# A helical minibinder against a DinB family protein

The target is a DinB family protein from Bacillus tianshenii, possibly a single domain of it, and the binder is an 85-residue miniprotein.

Target sequence: MNKSEIIQHHQTFMNFARSLDGLSESQWRAPISHEKWTVAEVIGHLIPWDEFVLHKRIPYFLTGETLPAAPNPNVVNELGARDARMEEKDVTISRFLSTRRQLMEEIEQIEEHYWEQEITIGTTTINLFDYFVDLARHDGHHAAQIKALL

Starting design: RRRRRIRRLRRLLRSFQARLSPPERKALKKELRVLRRKFRDDDDDDDDDDDDDAFDDYLDDVEDAIYDFMFPVLMGGAEELVFLA

Predicted structure:
Amino acid sequence: MNKSEIIQHHQTFMNFARSLDGLSESQWRAPISHEKWTVAEVIGHLIPWDEFVLHKRIPYFLTGETLPAAPNPNVVNELGARDARMEEKDVTISRFLSTRRQLMEEIEQIEEHYWEQEITIGTTTINLFDYFVDLARHDGHHAAQIKALL
Amino acid sequence: RRRRRIRRLRRLLRSFQARLSPPERKALKKELRVLRRKFRDDDDDDDDDDDDDAFDDYLDDVEDAIYDFMFPVLMGGAEELVFLA
């Protein structure tokens, strides 16, 4: 997957999320599977993660500064899931689309020479292509979960 | 088809394990073992009609576990999530 394909992924995934406005309230609040998050919670948990990537990863990749510590993932996940439980469907979808659009715009502005630079996150060393491909895989996994429900 | 899904999951797991630290690999393997045990307990039902559903649920849980481990590692330090889970 190259930069152009990564951008196309985000456009496609935003269109998918936009289409979820057509779900009934019962579909939007239905668990993906037994004892799993609802559709709302799946979309909602992406918002604070996208904000983290946007503000605490991309700027630091470009400067080479020491990356800020990752937050506790359980806390981030619950924050996004909880907000989605408390919001109306259109509010959650609108917030997701707004944040993801900003993320896609920042990715578009990353100059080509940065994309093969290696970054170290925890004990893992990857380049920017690998970083965003794996984020795209995560989106695809959740899209498949939601589609299987419908 | 189930065989194609199993093959895809094995490739995904292998790709992701190459990027995990040894403690993270051990934690993921432990979680997958728990899921396999849960499946075996459910598969003891004498009604054969339920076996396909239980196996598909098991594969869903395996796939979720792989992605749940992958995403926090990408974000910058799955060690706390892996050890908290």

The binder rests mainly on its third helix. At one end, its Asp61 and Asp64 form salt bridges with target Lys36, and Asp64 also hydrogen-bonds to target His141 and Gln145. Further along, binder Tyr67 lies against target Arg137, His138 and His141, while binder Phe71, Leu74 and Met75 cover a largely hydrophobic patch that includes target Trp49, Phe52, Val53 and Leu135. From the first helix, binder Arg19 pairs with target Asp134.

Every structure and binding outcome here comes from computation, and nothing has been measured. Each trial makes swaps in the binder and is compared with the baseline, the best design so far.

## Trial 1. Positions 25 and 71

With lysine in place of Arg25 and alanine in place of Phe71, the design is far less likely to bind, by the model. No reliable pose emerges. Binder Arg25 has no lasting target contact, whereas Phe71 rests against target Trp49 and His138. Losing that ring is the likelier cause, since a methyl group cannot fill its space.

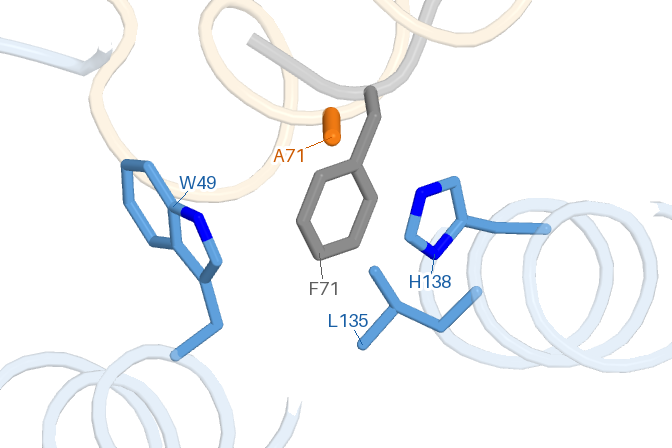
Alanine in place of Phe71 near target Trp49, Leu135 and His138, with the old side chain gray, the new one orange and target residues blue. These views use one predicted model apiece and draw its polar contacts as dashes; the description keeps to bonds found in a majority of the models.

## Trial 2. Positions 68 and 72

Glutamate in place of Asp68 and alanine in place of Pro72 are predicted to stabilize the complex. Binder Asp68 has no steady partner, but glutamate, one methylene longer, hydrogen-bonds to target His138 and His142. Ala72 only grazes target Pro73, which the proline lay against, yet it restores a backbone NH and may suit the helix better. Either swap could account for the gain, and both enter the baseline.

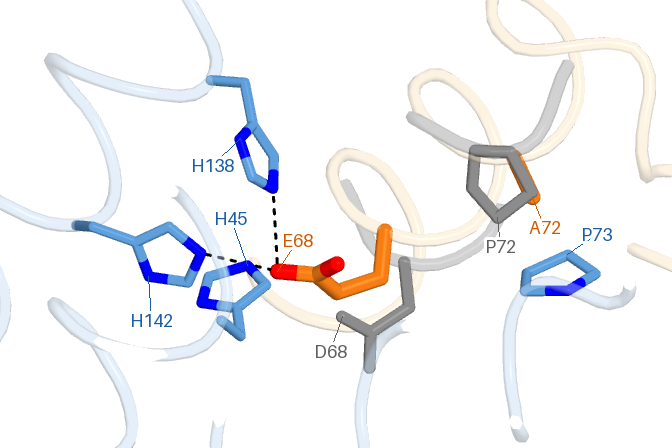
Glutamate in place of Asp68 and alanine in place of Pro72, with target His45, Pro73, His138 and His142.

## Trial 3. Positions 21, 67 and 71

A design with aspartate in place of Ser21 and threonine in place of both Tyr67 and Phe71 is predicted to bind much worse. It finds no dependable pose. In the baseline, Ser21 merely brushes target Thr123, while the two rings cover target Trp49, Leu135, Arg137, His138 and His141. Small, polar and branched, threonine probably replaces little of that surface and weakens the helix too.

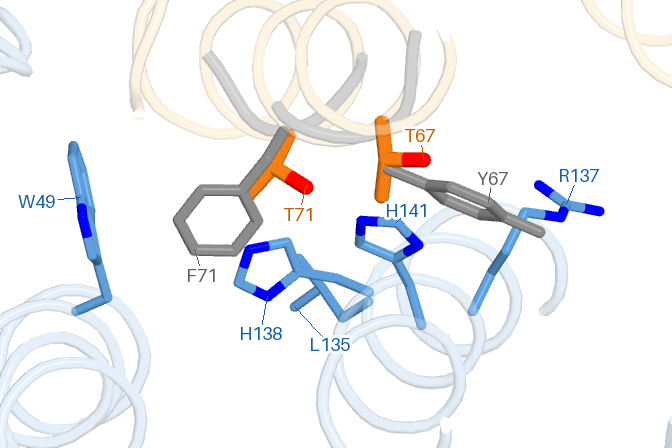
Threonine in place of Tyr67 and Phe71, with target Trp49, Leu135, Arg137, His138 and His141.

## Trial 4. Positions 38, 64 and 68

Phenylalanine in place of Lys38, proline in place of Asp64 and methionine in place of Glu68 are predicted to destabilize the complex severely. Position 38 has little contact to lose. Binder Pro64 still touches target His141, but the salt bridge to Lys36 and the hydrogen bonds to His141 and Gln145 disappear. Met68 makes neither of the glutamate's histidine bonds. This polar patch appears to need acceptors, and proline may also distort the helix.

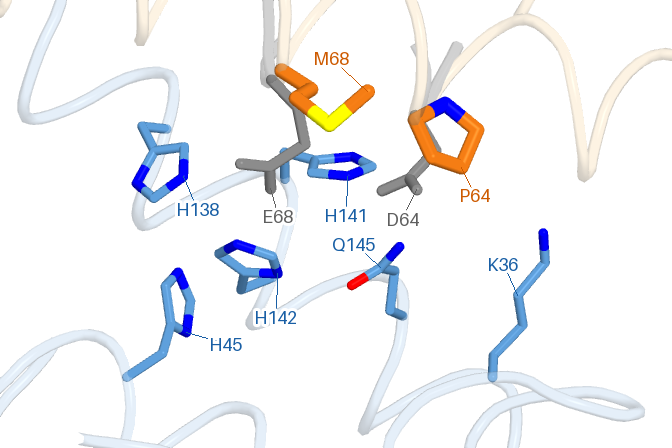
Proline in place of Asp64 and methionine in place of Glu68, with target Lys36, His138, His141, His142 and Gln145.

## Trial 5. Positions 21, 71 and 74

Given asparagine in place of Ser21, methionine in place of Phe71 and threonine in place of Leu74, the design is predicted to bind worse. Binder Asn21 and Thr74 gain hydrogen bonds to target Thr123 and Asp134, respectively. However, Met71 misses target Leu135, and binder Met75 shifts from target Phe52 and Val53 toward Tyr131. The new polar contacts apparently fail to repay the altered hydrophobic packing.

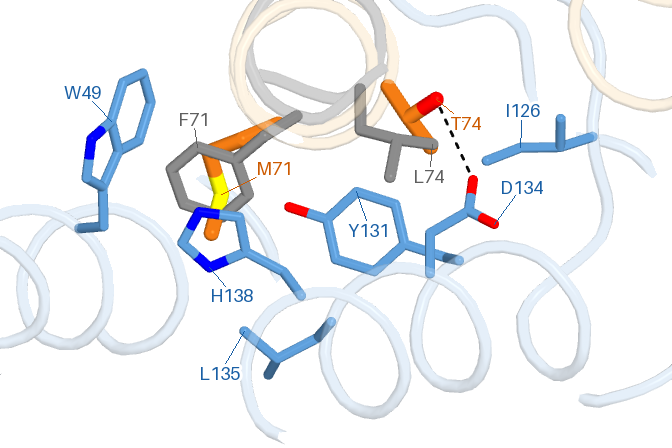
Threonine in place of Leu74 and methionine in place of Phe71, with target Trp49, Tyr131, Asp134, Leu135 and His138.

## Trial 6. Positions 71 and 76

Leucine in place of both Phe71 and Gly76 leaves the design less likely to bind, by the model. Binder Leu71 keeps target Trp49 and His138 but falls short of Leu135, and Leu76 settles against target Ala70 and Pro73. Elsewhere, binder Met75 loses target Leu135, and Glu68 loses target His142. A smaller side chain at 71 or added bulk at 76 could unsettle the helix in this way.

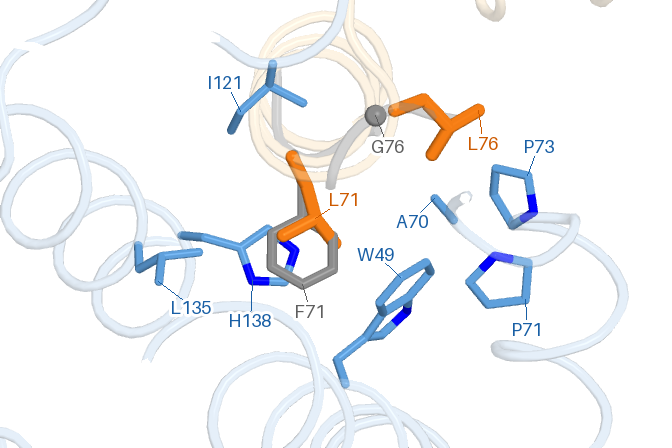
Leucine in place of Phe71 and Gly76, with target Trp49, Ala70, Pro73, Leu135 and His138.

## Trial 7. Positions 24, 67 and 75

The model predicts worse binding with arginine in place of Glu24, phenylalanine in place of Tyr67 and alanine in place of Met75. Binder Arg24 gains hydrogen bonds to target Thr124 and the Ile121 backbone, and Phe67 keeps the tyrosine's contacts. Ala75 retains target Trp49 and the backbone bond to Arg57, but cannot reach Phe52, Val53 or Leu135. That vacated hydrophobic space is the most plausible cost.

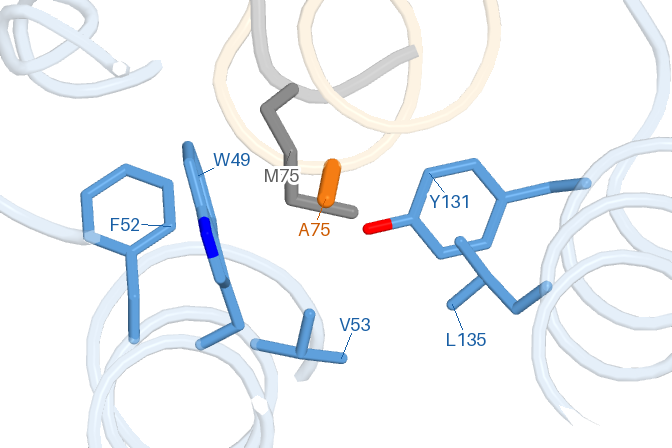
Alanine in place of Met75, with target Trp49, Phe52, Val53, Tyr131 and Leu135.

## Trial 8. Positions 64 and 71

With tyrosine in place of both Asp64 and Phe71, the complex is predicted to be far less stable. Binder Tyr71 keeps the phenylalanine's partners, although its hydroxyl may be awkward to bury. Tyr64 only skims target Trp37, His141 and Gln145, giving up the aspartate's hydrogen bonds and its salt bridge to Lys36. As in trial 4, a large predicted loss accompanies removal of this carboxylate.

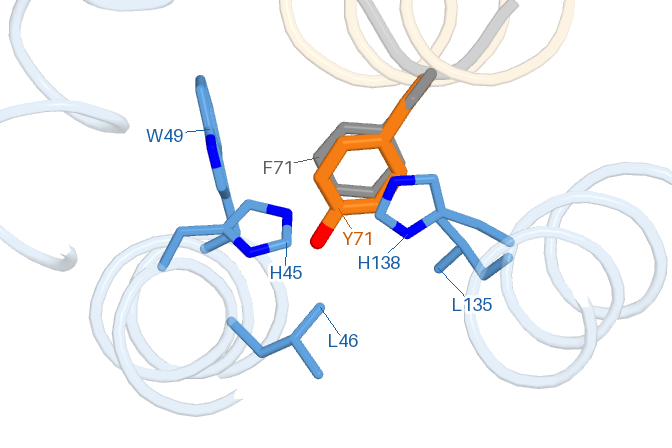
Tyrosine in place of Phe71, with target His45, Leu46, Trp49, Leu135 and His138.

## Trial 9. Positions 71 and 80

Methionine in place of Phe71 and lysine in place of Glu80 leave predicted binding about the same. This time binder Met71 reaches target Leu135 as well as Trp49 and His138, while Lys80 trades a hydrogen bond to target Asn72 for one to the Ala70 backbone. An aromatic ring at 71 therefore seems dispensable, which shifts suspicion in trial 5 toward Thr74. The baseline stands.

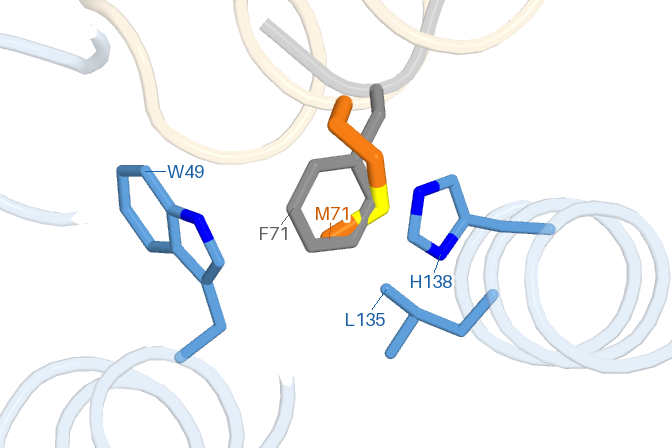
Methionine in place of Phe71, with target Trp49, Leu135 and His138.

## Trial 10. Positions 61 and 71

Valine in place of Asp61 and proline in place of Phe71 make the design much less likely to bind, by the model. No convincing pose remains. Valine cannot form the aspartate's salt bridge to target Lys36, and proline both removes the ring beside target Trp49 and interrupts the helix's hydrogen bonding. Both ends of the binding helix probably suffer.

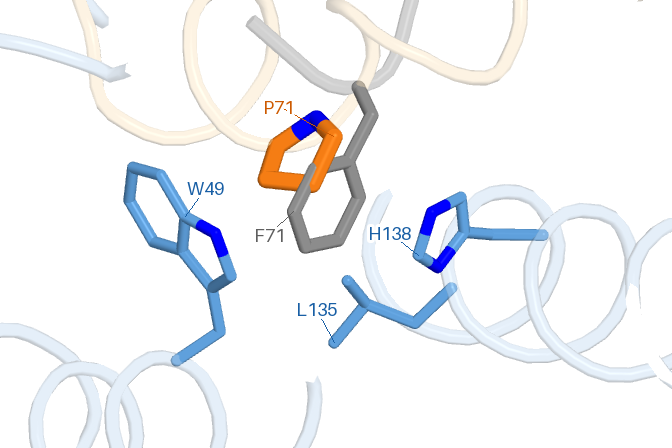
Proline in place of Phe71, with target Trp49, Leu135 and His138.

## Trial 11. Positions 24 and 75

With isoleucine in place of Glu24 and arginine in place of Met75, predicted binding is far worse. Position 24 loses only glancing contacts. Binder Arg75 still lies along target Trp49, Val53 and Leu135, and even forms a salt bridge with Asp50, but it loses Phe52 and approaches target Arg100. Burying a charge near a like charge probably costs more than the bridge returns.

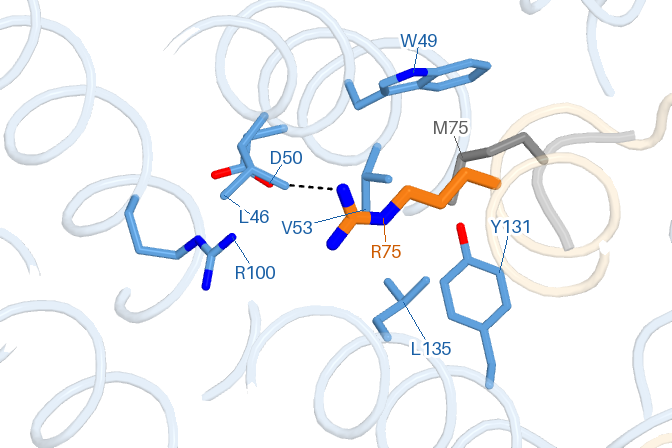
Arginine in place of Met75, with target Trp49, Asp50, Val53, Arg100 and Leu135.

## Trial 12. Positions 8 and 69

Glutamate in place of Arg8 and leucine in place of Phe69 have little effect on the predicted stability of the complex. Neither position holds the target before or after. Binder Glu68 loses its bonds to target His138 and His142 without an evident penalty, a caution against crediting them with the whole gain in trial 2. The swaps are not kept.

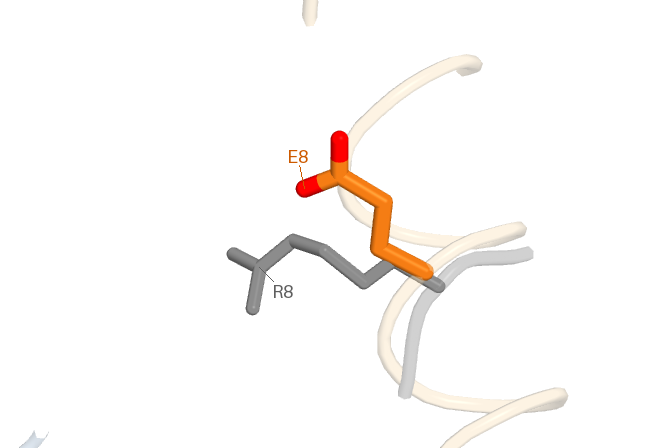
Glutamate in place of Arg8, with no target residue near enough to show.

## Trial 13. Positions 82 and 85

A design carrying glutamate in place of Val82 and arginine in place of Ala85 is predicted to bind better. Neither old residue engages the target steadily. Binder Glu82 now lies against target Asn74 and hydrogen-bonds to it through the backbone, while Arg85 just brushes target Glu35. Binder Glu80 moves its hydrogen bonding from target Asn72 to Asn74, and Leu81 meets target Pro73. The tail seems better seated, and both swaps join the baseline.

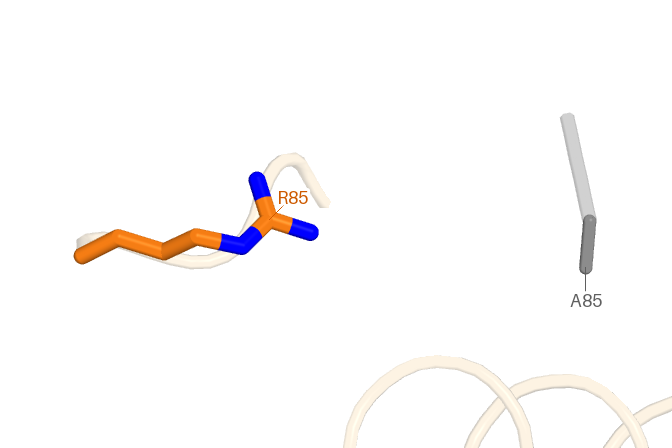
Arginine in place of Ala85, with the old binder laid onto the new pose and no target residue near enough to show.

## Trial 14. Positions 74 and 77

With valine in place of Leu74 and tyrosine in place of Gly77, the design is about as likely to bind as before, by the model. Binder Val74 keeps target Tyr131, Asp134 and Leu135, and Tyr77 spreads across target Trp49, Ala70 and Pro73. The tail, however, loses its backbone bonds to target Asn74. Gains and losses may cancel, and the baseline is unchanged.

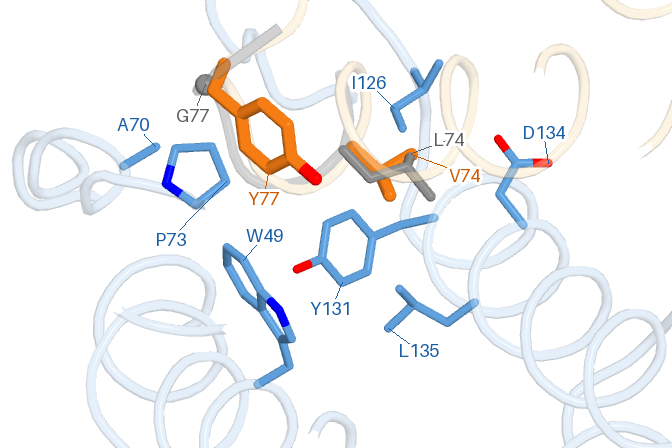
Valine in place of Leu74 and tyrosine in place of Gly77, with target Trp49, Ala70, Pro73, Tyr131, Asp134 and Leu135.

## Trial 15. Positions 24, 70 and 81

Glutamine in place of Glu24, asparagine in place of Met70 and tyrosine in place of Leu81 are predicted to stabilize the complex. Binder Met70 simply leans on target Asp134, whereas asparagine donates a hydrogen bond to it. Tyr81 keeps the contact with target Pro73, and aromatic rings commonly pair well with proline. Gln24 gives up a hydrogen bond to target Thr124. Their separate effects are unknown, and all three pass into the baseline.

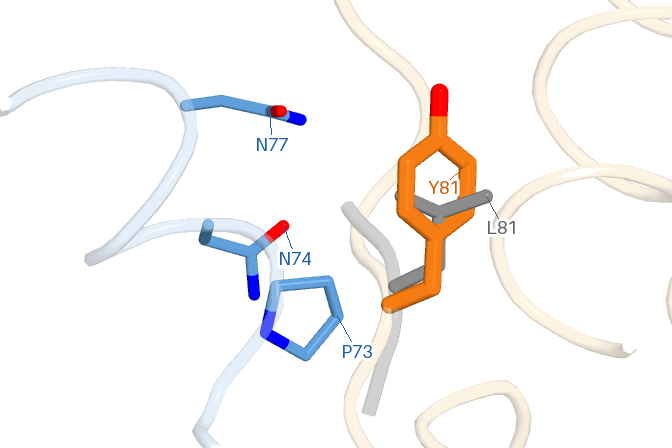
Tyrosine in place of Leu81, with target Pro73, Asn74 and Asn77.

## Trial 16. Positions 19, 77 and 80

The design is predicted to bind far worse with glutamate in place of Arg19, alanine in place of Gly77 and glutamine in place of Glu80. Binder Glu19 replaces a salt bridge to target Asp134 with a negative charge close to both Asp130 and Asp134, and binder Asn70 loses its bond there too. Ala77 and Gln80 touch target Pro73, but Gln80 abandons target Asn72 and Asn74 for the Ala70 backbone. Repulsion at 19 is the likeliest explanation.

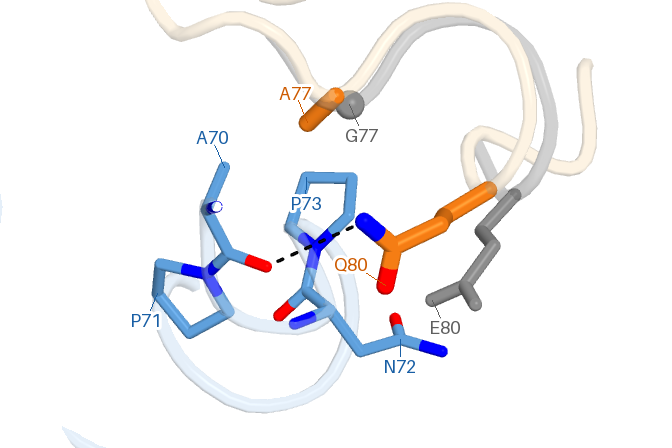
Glutamine in place of Glu80 and alanine in place of Gly77, with target Ala70, Pro71, Asn72 and Pro73.

## Trial 17. Positions 4 and 39

Alanine in place of both Arg4 and Phe39 makes no appreciable difference to predicted binding. Neither binder position has a lasting target contact, with the large side chain or the small one. The baseline stays as it is.

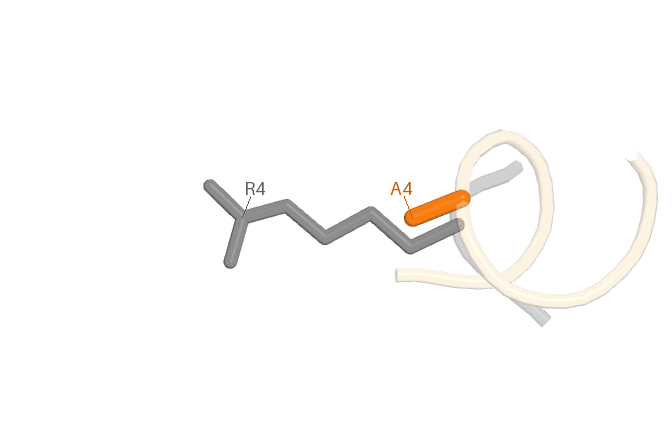
Alanine in place of Arg4, with no target residue near enough to show.

## Trial 18. Positions 65 and 83

With leucine in place of Ala65 and tyrosine in place of Phe83, the predicted complex is about equally stable. Binder Leu65 finds no partner, and Tyr83 only grazes target Lys36. Hydrogen bonds appear at target Thr123 and Thr124 while packing slips at Ile126, Tyr131 and Asn74, with no evident net benefit. Neither swap is retained.

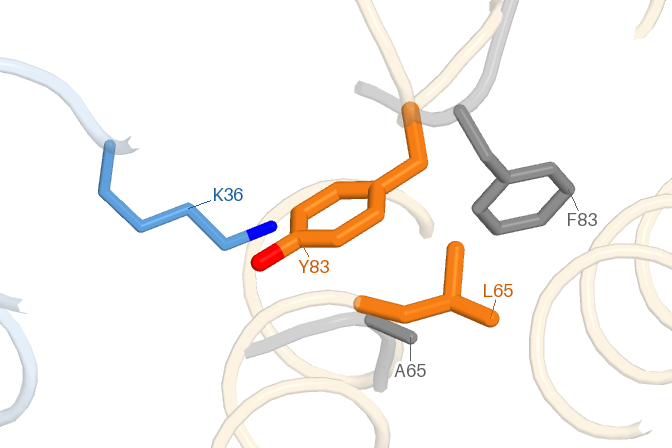
Tyrosine in place of Phe83 and leucine in place of Ala65, with target Lys36.

## Trial 19. Positions 1 and 44

Serine in place of Arg1 and alanine in place of Asp44 leave the design about as likely to bind, by the model. Both remove a charge from a binder position with no steady target contact, and the interface is undisturbed. The baseline holds.

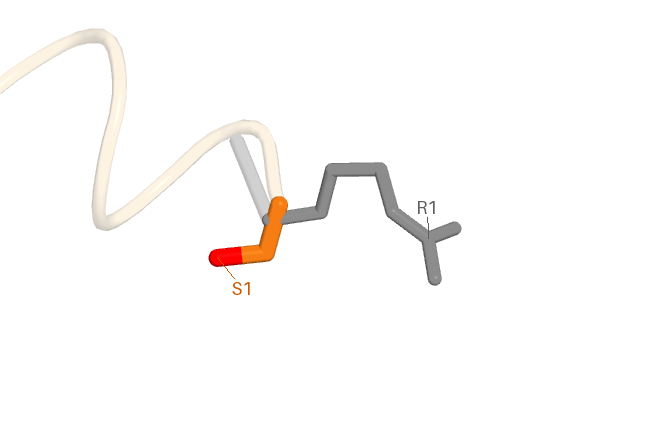
Serine in place of Arg1, with no target residue near enough to show.

## The resulting design

The best design is that of trial 15, which also carries the swaps of trials 2 and 13. It is predicted to bind far better than the start, and its interface is modelled with confidence.

Final design: RRRRRIRRLRRLLRSFQARLSPPQRKALKKELRVLRRKFRDDDDDDDDDDDDDAFDDYLDDVEDAIYEFNFAVLMGGAEEYEFLR

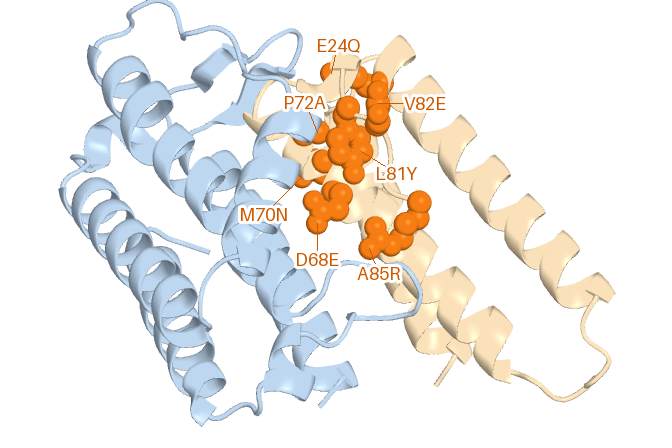
The whole final complex, with the target pale blue, the binder pale orange and side chains that differ from the start as orange spheres.

## What the target wants

Because the swaps come in groups, preferences at single positions are inferences. The predictions favor a binder helix with a hydrophobic stretch at one end and an acidic stretch at the other.

Against target Trp49 and Leu135, they favor a large nonpolar side chain at binder position 71, phenylalanine or possibly methionine. Methionine at 75 extends the cover to target Phe52 and Val53. Position 74 accepts leucine or valine, and an aromatic ring at 67 suits target Arg137 and His141.

In the acidic stretch, they favor binder Asp61 and especially Asp64 facing target Lys36, with Glu68 a less certain asset beside target His138 and His142. Target Asp134 is best met by a positive charge at 19 and a hydrogen-bond donor at 70. Binder residues 80 to 82 appear to help by lying along target Asn72, Pro73 and Asn74.

The predictions disfavor small side chains at 71 or 75, proline in the binding helix, arginine at 75, an acid at 19 and loss of the carboxylate at 64. Swaps confined to positions away from the interface change little, and an extra hydrogen bond does not reliably make up for lost hydrophobic packing.